The binder covers one edge of a β-sheet, and the loops beside it, on an SsgA family sporulation and cell division regulator from an unclassified Kitasatospora. This surface offers exposed backbone for strand pairing, along with hydrophobic patches bordered by acidic side chains.

Target sequence: MTTRTRVTTAVTAELLLPDAVRLPVRSTWRYDCGDPFAVHVDFDVEPGISEHWTFSRDLLAEGLDVPAGYGDVLIEPEAGHQHVLLILRGVDGSTAVLRAGCAGLQEFLRRSFAGVPSGGEQYRADLDEWIRAALDNGGLDSGGQTPSSHR

Starting binder: NKPGFPAFSVHFNEEYFLKNPDEVIAGLERAFGKKDAFFEKNPDSEYFDKEAFKKNKEATLKRVAELQ

This is the structural model for those sequences.
Amino acid sequence: MTTRTRVTTAVTAELLLPDAVRLPVRSTWRYDCGDPFAVHVDFDVEPGISEHWTFSRDLLAEGLDVPAGYGDVLIEPEAGHQHVLLILRGVDGSTAVLRAGCAGLQEFLRRSFAGVPSGGEQYRADLDEWIRAALDNGGLDSGGQTPSSHR
Amino acid sequence: NKPGFPAFSVHFNEEYFLKNPDEVIAGLERAFGKKDAFFEKNPDSEYFDKEAFKKNKEATLKRVAELQ
Repeated sequence: MTTRTRVTTAVTAELLLPDAVRLPVRSTWRYDCGDPFAVHVDFDVEPGISEHWTFSRDLLAEGLDVPAGYGDVLIEPEAGHQHVLLILRGVDGSTAVLRAGCAGLQEFLRRSFAGVPSGGEQYRADLDEWIRAALDNGGLDSGGQTPSSHR
Repeated sequence: NKPGFPAFSVHFNEEYFLKNPDEVIAGLERAFGKKDAFFEKNPDSEYFDKEAFKKNKEATLKRVAELQ
């Protein structure tokens, strides 16, 4: 295996609070081809403590264009598509609304899709498992184990 | 179920912990307390994995103990 796709970017978002208060929140966005359907985000919520969120890469991509939601994550663009709202429902029932610039997230996604194209996620996961199995077992001894490309 | 289903866990920065252990411990107690209360109130949640949370909490507290 030559190049492993790993993309990391830092985004400072704004936590939207009552009375028009906006609090900067540092976040770190990660994509790794070992988990090819997901993006991982750490939000710095207190000094030395972060909350890790995992959700669909496709959800993020859709949410930058039109409102999109799944489970406790809603992502929607602001008018003009310069910023996006991340609407996260916490386990305590509270809702956090974070505002982030679209350009940084679009570049993050572009880099991730350059490594693992949309629609190619399952093939990459199957190939990685096939390669791992081949290395552990000393090679392929049957033609039925090669991942299918028709997906 | 779609791949990439939302999940989250609590993490702490170990270098910051070593310099500020009481602050980090108090913060972890608050974060875990909120999640404990959620699962007590919502034991059948389909959206949050209670077993993954338990593992995250156990591993986190074990790591804190190792660093002290």

Structures and effects alike come from computer prediction, with no lab measurement behind them.

At the start, binder A7, S9 and H11 form a strand that pairs with the backbone of target T54, H52 and S50. The binder's second helix lies against target I49 and V91, and its R30 forms a salt bridge with target E46. All mutations are in the binder, and each mutant is made from, and compared with, the best design so far.

## Mutant 1

With F5->Y, F12->W, Y16->A and E23->Q, predicted affinity decreases. Alanine removes the first-helix ring that covers target P47 and G48, while tyrosine adds a hydroxyl to the loop residue resting on target Y70. Either could be costly, but the mutant has no reliable pose to show which.

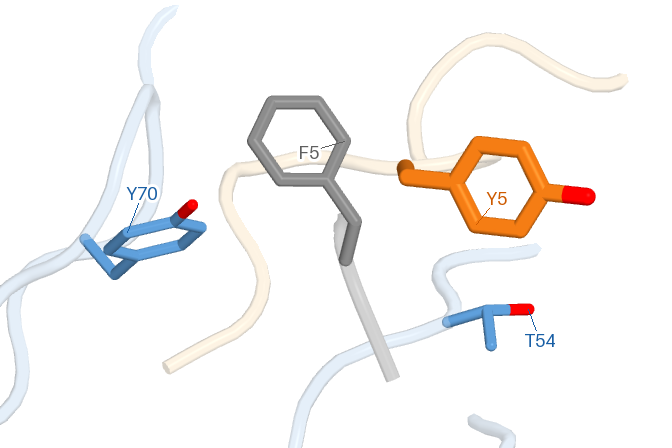
F5->Y overlaid on the earlier pose near target T54 and Y70, with the old side chain gray, the new one orange and target residues blue. The close-ups each come from a single predicted structure, whose polar contacts are dashed; the discussion ignores those that don't recur across predictions.

## Mutant 2

V10->F, G27->D, K35->I and F48->Y are predicted to destabilize the complex greatly, and the binder cannot be placed with confidence. Binder G27, in the second helix, grazes target E46 and I49, so a side chain there may crowd the interface. Aspartate would also bring a negative charge near that glutamate.

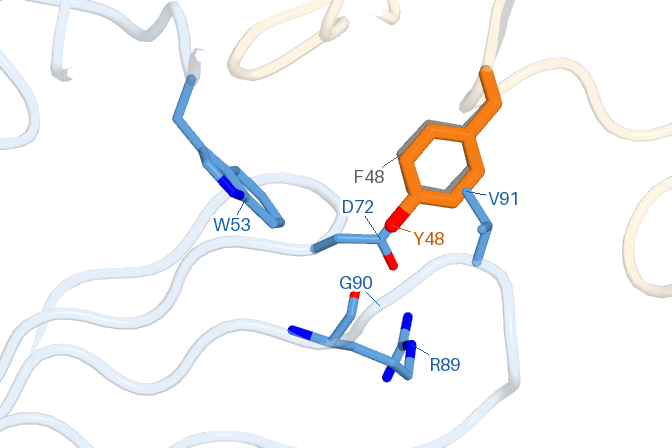
F48->Y overlaid on the earlier pose, with target W53, D72, R89, G90 and V91.

## Mutant 3

Predicted affinity decreases with A7->Y, F8->M, G27->I and K34->M. The first two alter the pairing strand, enlarging the residue bonded to target T54 and removing the ring against target V91. Binder position 27 again gains bulk, this time uncharged. With the pose uncertain, these remain only possible causes.

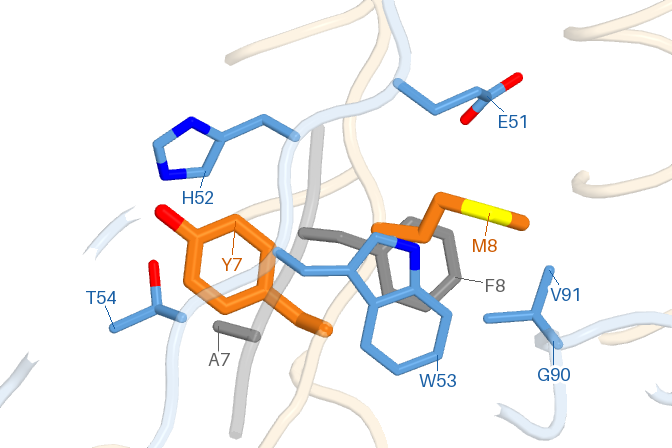
F8->M and A7->Y, with target E51 to T54, G90 and V91.

## Mutant 4

P6->F, A31->I, K35->Y and D36->E are predicted to stabilize the complex greatly. Just before the binder's strand, proline only brushes the target, whereas phenylalanine nestles among target W53, F55, V73 and L88. In the second helix, isoleucine reaches target V45, I49 and E51, where alanine has no lasting contact. Binder Y35 trades the lysine's contact with target V91 for hydrogen bonds to target E51 and W53. Binder position 36 stays out of the interface.

The pose shifts, bringing binder F5 onto target F37 and S56. Better burial of hydrophobic surface probably explains much of the gain, though no single mutation can be credited. All four are carried forward.

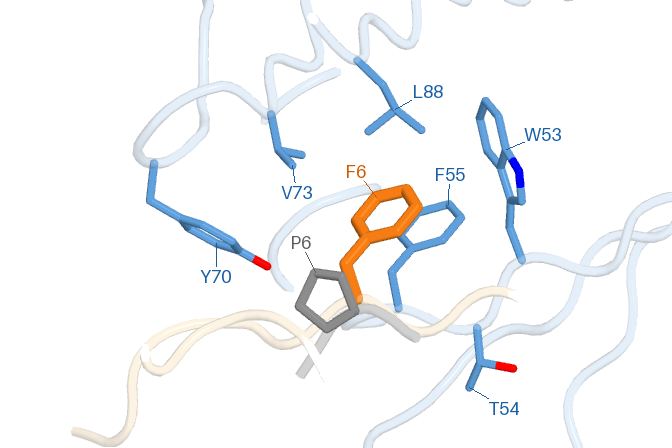
P6->F, with target W53, T54, F55, Y70, V73 and L88.

## Mutant 5

The combination of F6->Y, F8->K, Y35->W and F38->Q is predicted to destabilize the complex. As the pose shifts, binder Y6 loses the phenylalanine's contacts with target W53, F55 and L88, and binder W35 lacks the tyrosine's hydrogen bonds. Binder K8 gains a salt bridge to target D72, which apparently does not make up for the lost packing.

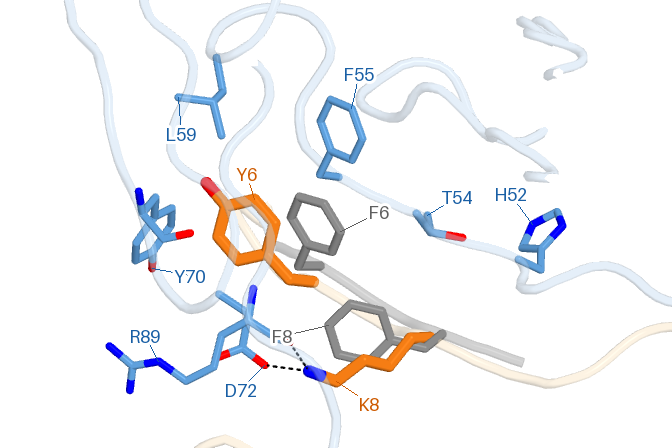
F6->Y and F8->K, with target H52, T54, F55, Y70, D72 and R89.

## Mutant 6

G4->R, H11->E, F38->K and N42->Y decrease predicted affinity. Binder R4 and K38 form salt bridges with target E62 and D92, and binder Y42 lies against target D92, replacing the asparagine's hydrogen bond to target D72. On the strand, binder E11 keeps its backbone bond to target S50 but sits close to target D42. That repulsion, or the packing lost in the shifted pose, may outweigh the new ion pairs.

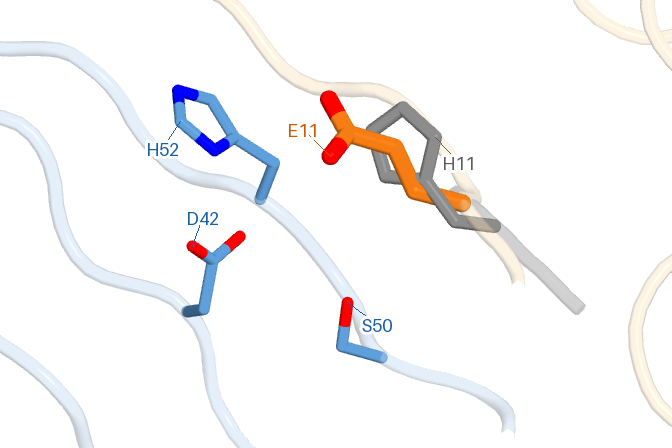
H11->E, with target D42, S50 and H52.

## Mutant 7

For F5->Y, Y16->F, K34->Y and A37->L, predicted affinity decreases. Binder F5 spreads across target F37, A38, T54, F55 and S56, whereas tyrosine keeps only the T54 packing and makes a backbone bond to S56. Binder F16 still covers target P47 and G48, and the other two new side chains find no stable partner, so position 5 is the likeliest cause.

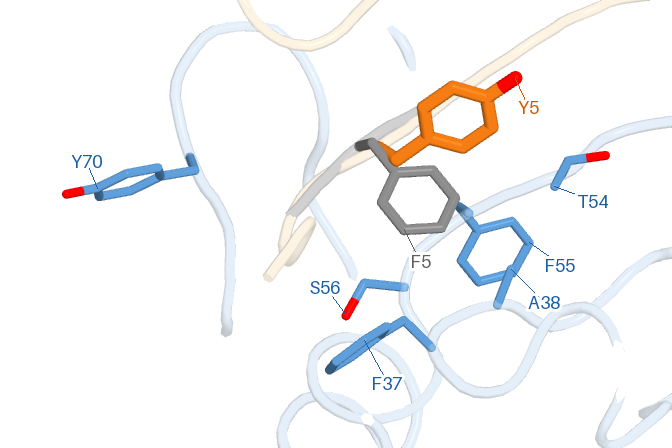
F5->Y, with target F37, A38, T54 to S56 and Y70.

## Mutant 8

A large decrease in predicted affinity follows V10->I, Y16->W, I31->Q and F48->Y. Binder Q31 hydrogen-bonds to target E46 but gives up the isoleucine's packing on target V45, I49 and E51. In a binder loop, Y48 leaves target V73 and bonds to target D72 and R89. The pose shifts, and binder F8 and V24 lose target W53 and I49, respectively. Polar contacts seem a poor exchange for this hydrophobic cover.

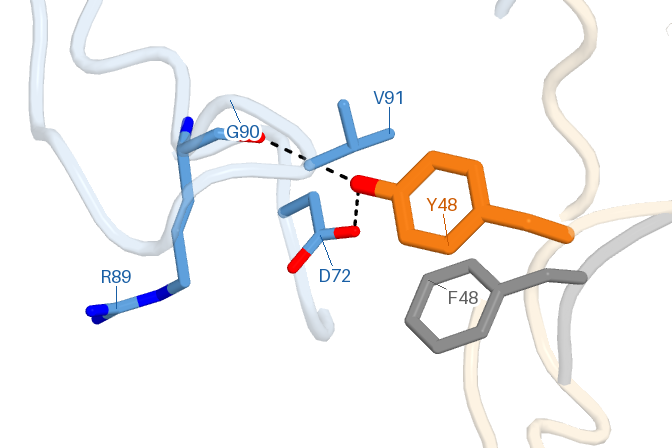
F48->Y with the old binder overlaid on the new pose, near target D72 and R89 to V91.

## Mutant 9

Y16->V, I31->Y, Y35->S and A37->G are predicted to destabilize the complex severely, leaving no dependable pose. Serine is probably too short to bond to target E51 and W53 as binder Y35 does, and tyrosine may not fit the isoleucine's place against target I49. Glycine also tends to loosen a helix.

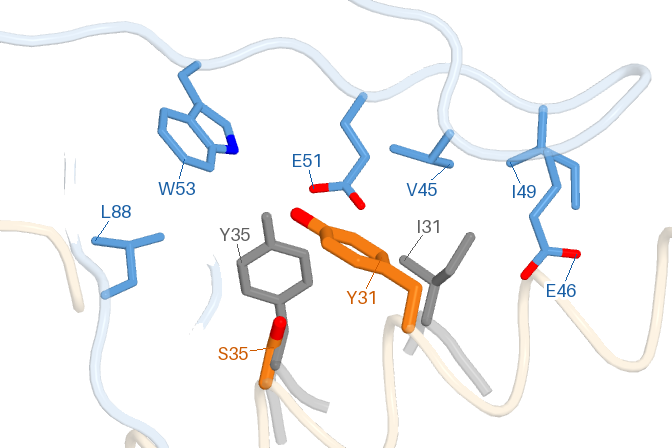
I31->Y and Y35->S overlaid on the earlier pose, with target V45, E46, I49, E51, W53 and L88.

## Mutant 10

Predicted affinity decreases sharply with F5->E, F6->L, F8->W and V10->P. These replace the binder phenylalanines covering target F37, W53, F55 and L88, and put proline, which lacks a backbone NH, into the pairing strand. Both packing and strand geometry may suffer, though no trustworthy pose emerges.

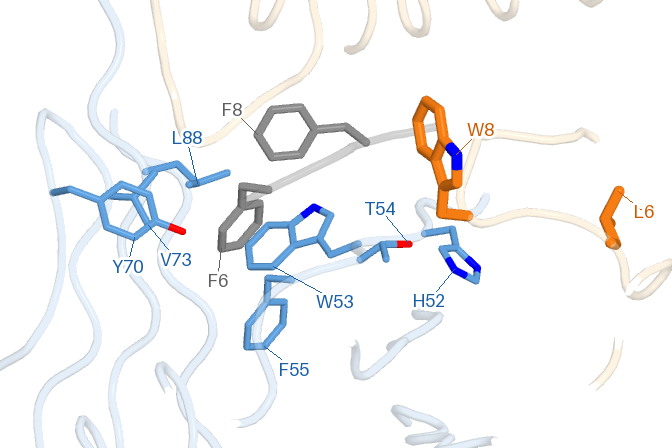
F8->W and F6->L overlaid on the earlier pose, with target H52 to F55, Y70, V73 and L88.

## Mutant 11

V10->I, N13->D, F38->K and N42->Y increase predicted affinity. Binder I10 remains at the fringe of the interface, and D13 keeps the backbone bond to target G48. Binder K38 and Y42 settle on target V91 and D92, replacing contacts with target D72 and R89. In the shifted pose, binder H11 packs against target H52, while binder F6 loses target L88.

The contacts do not clearly explain the gain. Mutant 6 shares F38->K and N42->Y, so the difference between the two lies among binder positions 4, 10, 11 and 13. All four mutations join the best design so far.

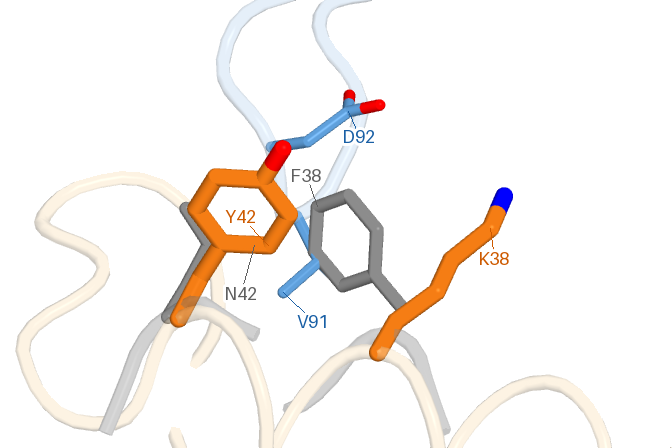
F38->K and N42->Y with the old binder overlaid on the new pose, near target V91 and D92.

## Mutant 12

With I10->Q, H11->Y, E23->A and R30->K, the complex is predicted to be strongly destabilized, and its geometry is uncertain. Tyrosine may not reproduce the hydrogen bond from binder H11 to target H52. In the second helix, alanine trims the side chain touching target P47, and lysine may bridge to target E46 less well than arginine.

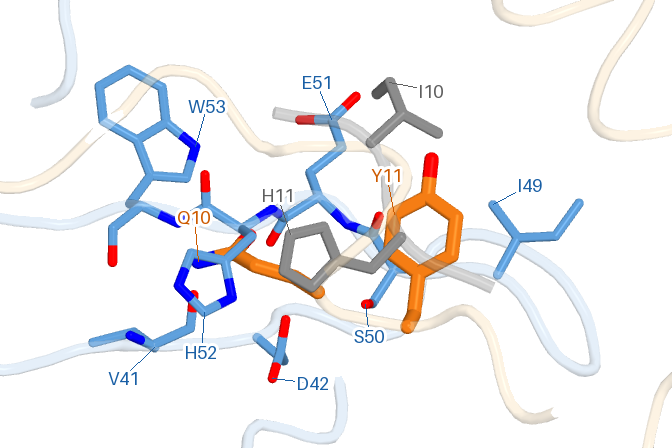
H11->Y and I10->Q overlaid on the earlier pose, with target V41, D42 and I49 to W53.

## Mutant 13

F5->L, A7->F, Y16->T and K38->F greatly decrease predicted affinity. The binder loses the rings lying on target F37 and P47, and gains a bulky one where its strand pairs with target T54. Lost cover and crowding are both plausible, but there is no credible pose to check.

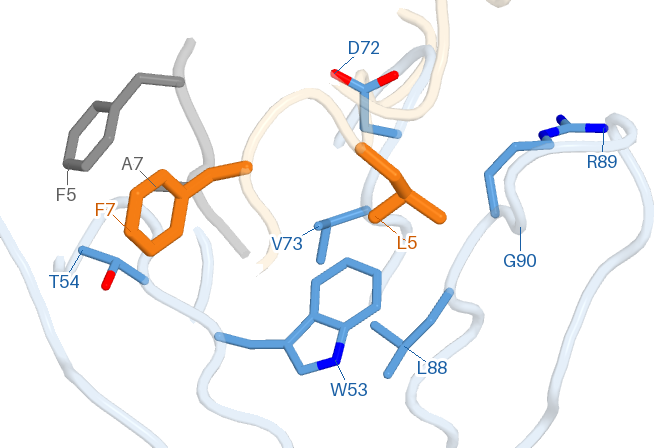
F5->L and A7->F overlaid on the earlier pose, with target W53, T54, D72, V73 and L88 to G90.

## Mutant 14

F6->S, A7->N, F8->Y and Y42->D are predicted to destabilize the complex. Serine only skims target W53, D72 and V73, where binder F6 packs, and the neighboring binder F5 loses target A38, F55 and S56. Binder D42 drops the tyrosine's contact with target D92. The strand stays paired at target T54 and binder Y8 adds a hydrogen bond to target E51, so reduced packing is the likelier explanation.

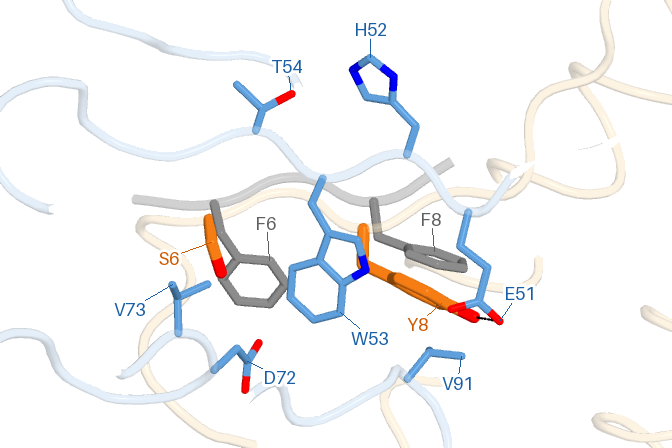
F6->S and F8->Y, with target E51 to T54, D72, V73 and V91.

## Mutant 15

R30->K, Y35->N, K38->Y and E46->K bring a steep decrease in predicted affinity, with no convincing pose. Asparagine probably cannot both bond to target E51 and cover target V91, as binder Y35 does. The salt bridge to target E46 may also weaken. The binder's own E46, in a loop, has no lasting contact to lose.

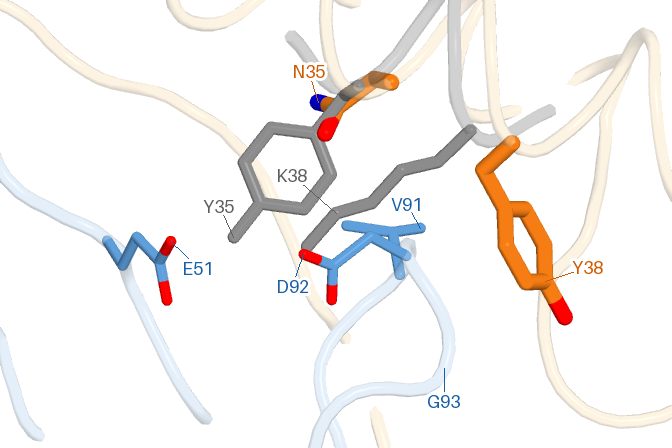
K38->Y and Y35->N, with target E51 and V91 to G93.

## Mutant 16

Predicted affinity decreases with K2->E, F5->V, R30->W and F48->S. Valine reaches little of the patch under binder F5, and serine abandons the contacts of binder F48 with target W53, G90 and V91. Binder W30 rests on target E46 but cannot form a salt bridge, and binder V24 and I31 lose target I49. Position 2 stays clear of the target, so the other three mutations are the likelier causes.

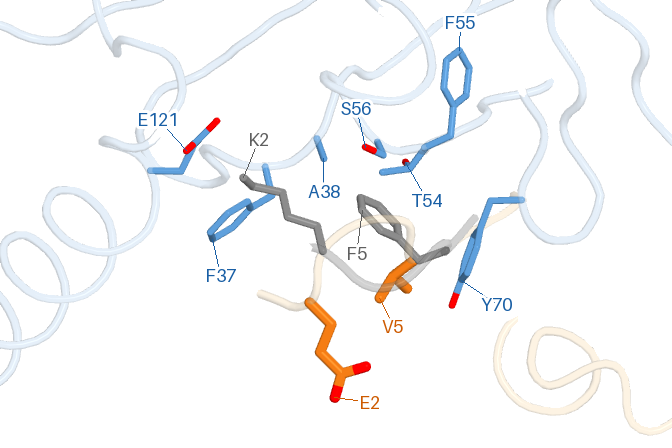
F5->V and K2->E, with target F37, A38, T54 to S56, Y70 and E121.

## Mutant 17

F8->Y, S9->T, G27->D and F48->I are predicted to destabilize the complex substantially. Binder F8 and F48 both lie against target W53, and one gains a hydroxyl while the other loses its ring. Aspartate at binder position 27 may again crowd or repel target E46. Without a reliable pose, the cause stays open.

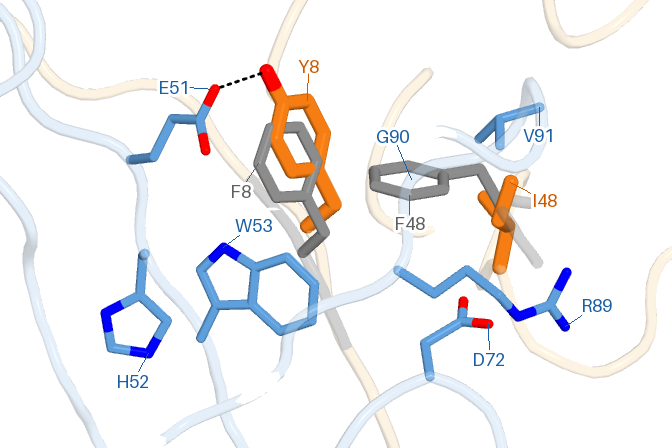
F8->Y and F48->I, with target E51 to W53, D72 and R89 to V91.

## What the predictions favor

The best design overall is mutant 11, which also carries the mutations of mutant 4. Its interface is confidently modelled, and its predicted affinity is far higher than that of the starting binder.

Final binder: NKPGFFAFSIHFDEEYFLKNPDEVIAGLERIFGKYEAKFEKYPDSEYFDKEAFKKNKEATLKRVAELQ

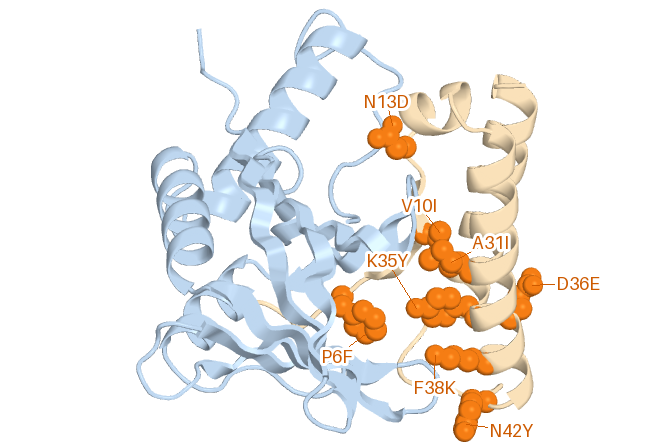
The final complex, with the target pale blue, the binder pale orange and side chains that differ from the start as orange spheres.

Because mutations come in groups, the preferences at single positions are inferences. The predictions favor a binder strand paired through positions 7, 9 and 11 with target T54, H52 and S50, with a small residue at 7 and histidine at 11. Around it they favor phenylalanine at binder position 5, over target F37 and F55, and at 6, 8 and 48, around target W53.

On the binder's helices, they favor tyrosine at 16 over target P47 and G48, and aliphatic side chains at 24, 28 and 31 against target I49. Binder R30 suits target E46, and binder Y35 supplies both a hydroxyl for target E51 and a ring for target V91. Lysine at 38 and tyrosine at 42 fit beside target V91 and D92.

The predictions disfavor shrinking the interface phenylalanines or turning them into tyrosine, adding bulk at binder positions 7 and 27, and placing acids near target D42 or E46. Above all, avoid giving up hydrophobic packing for a new hydrogen bond or salt bridge, a trade that repeatedly accompanies lower predicted affinity.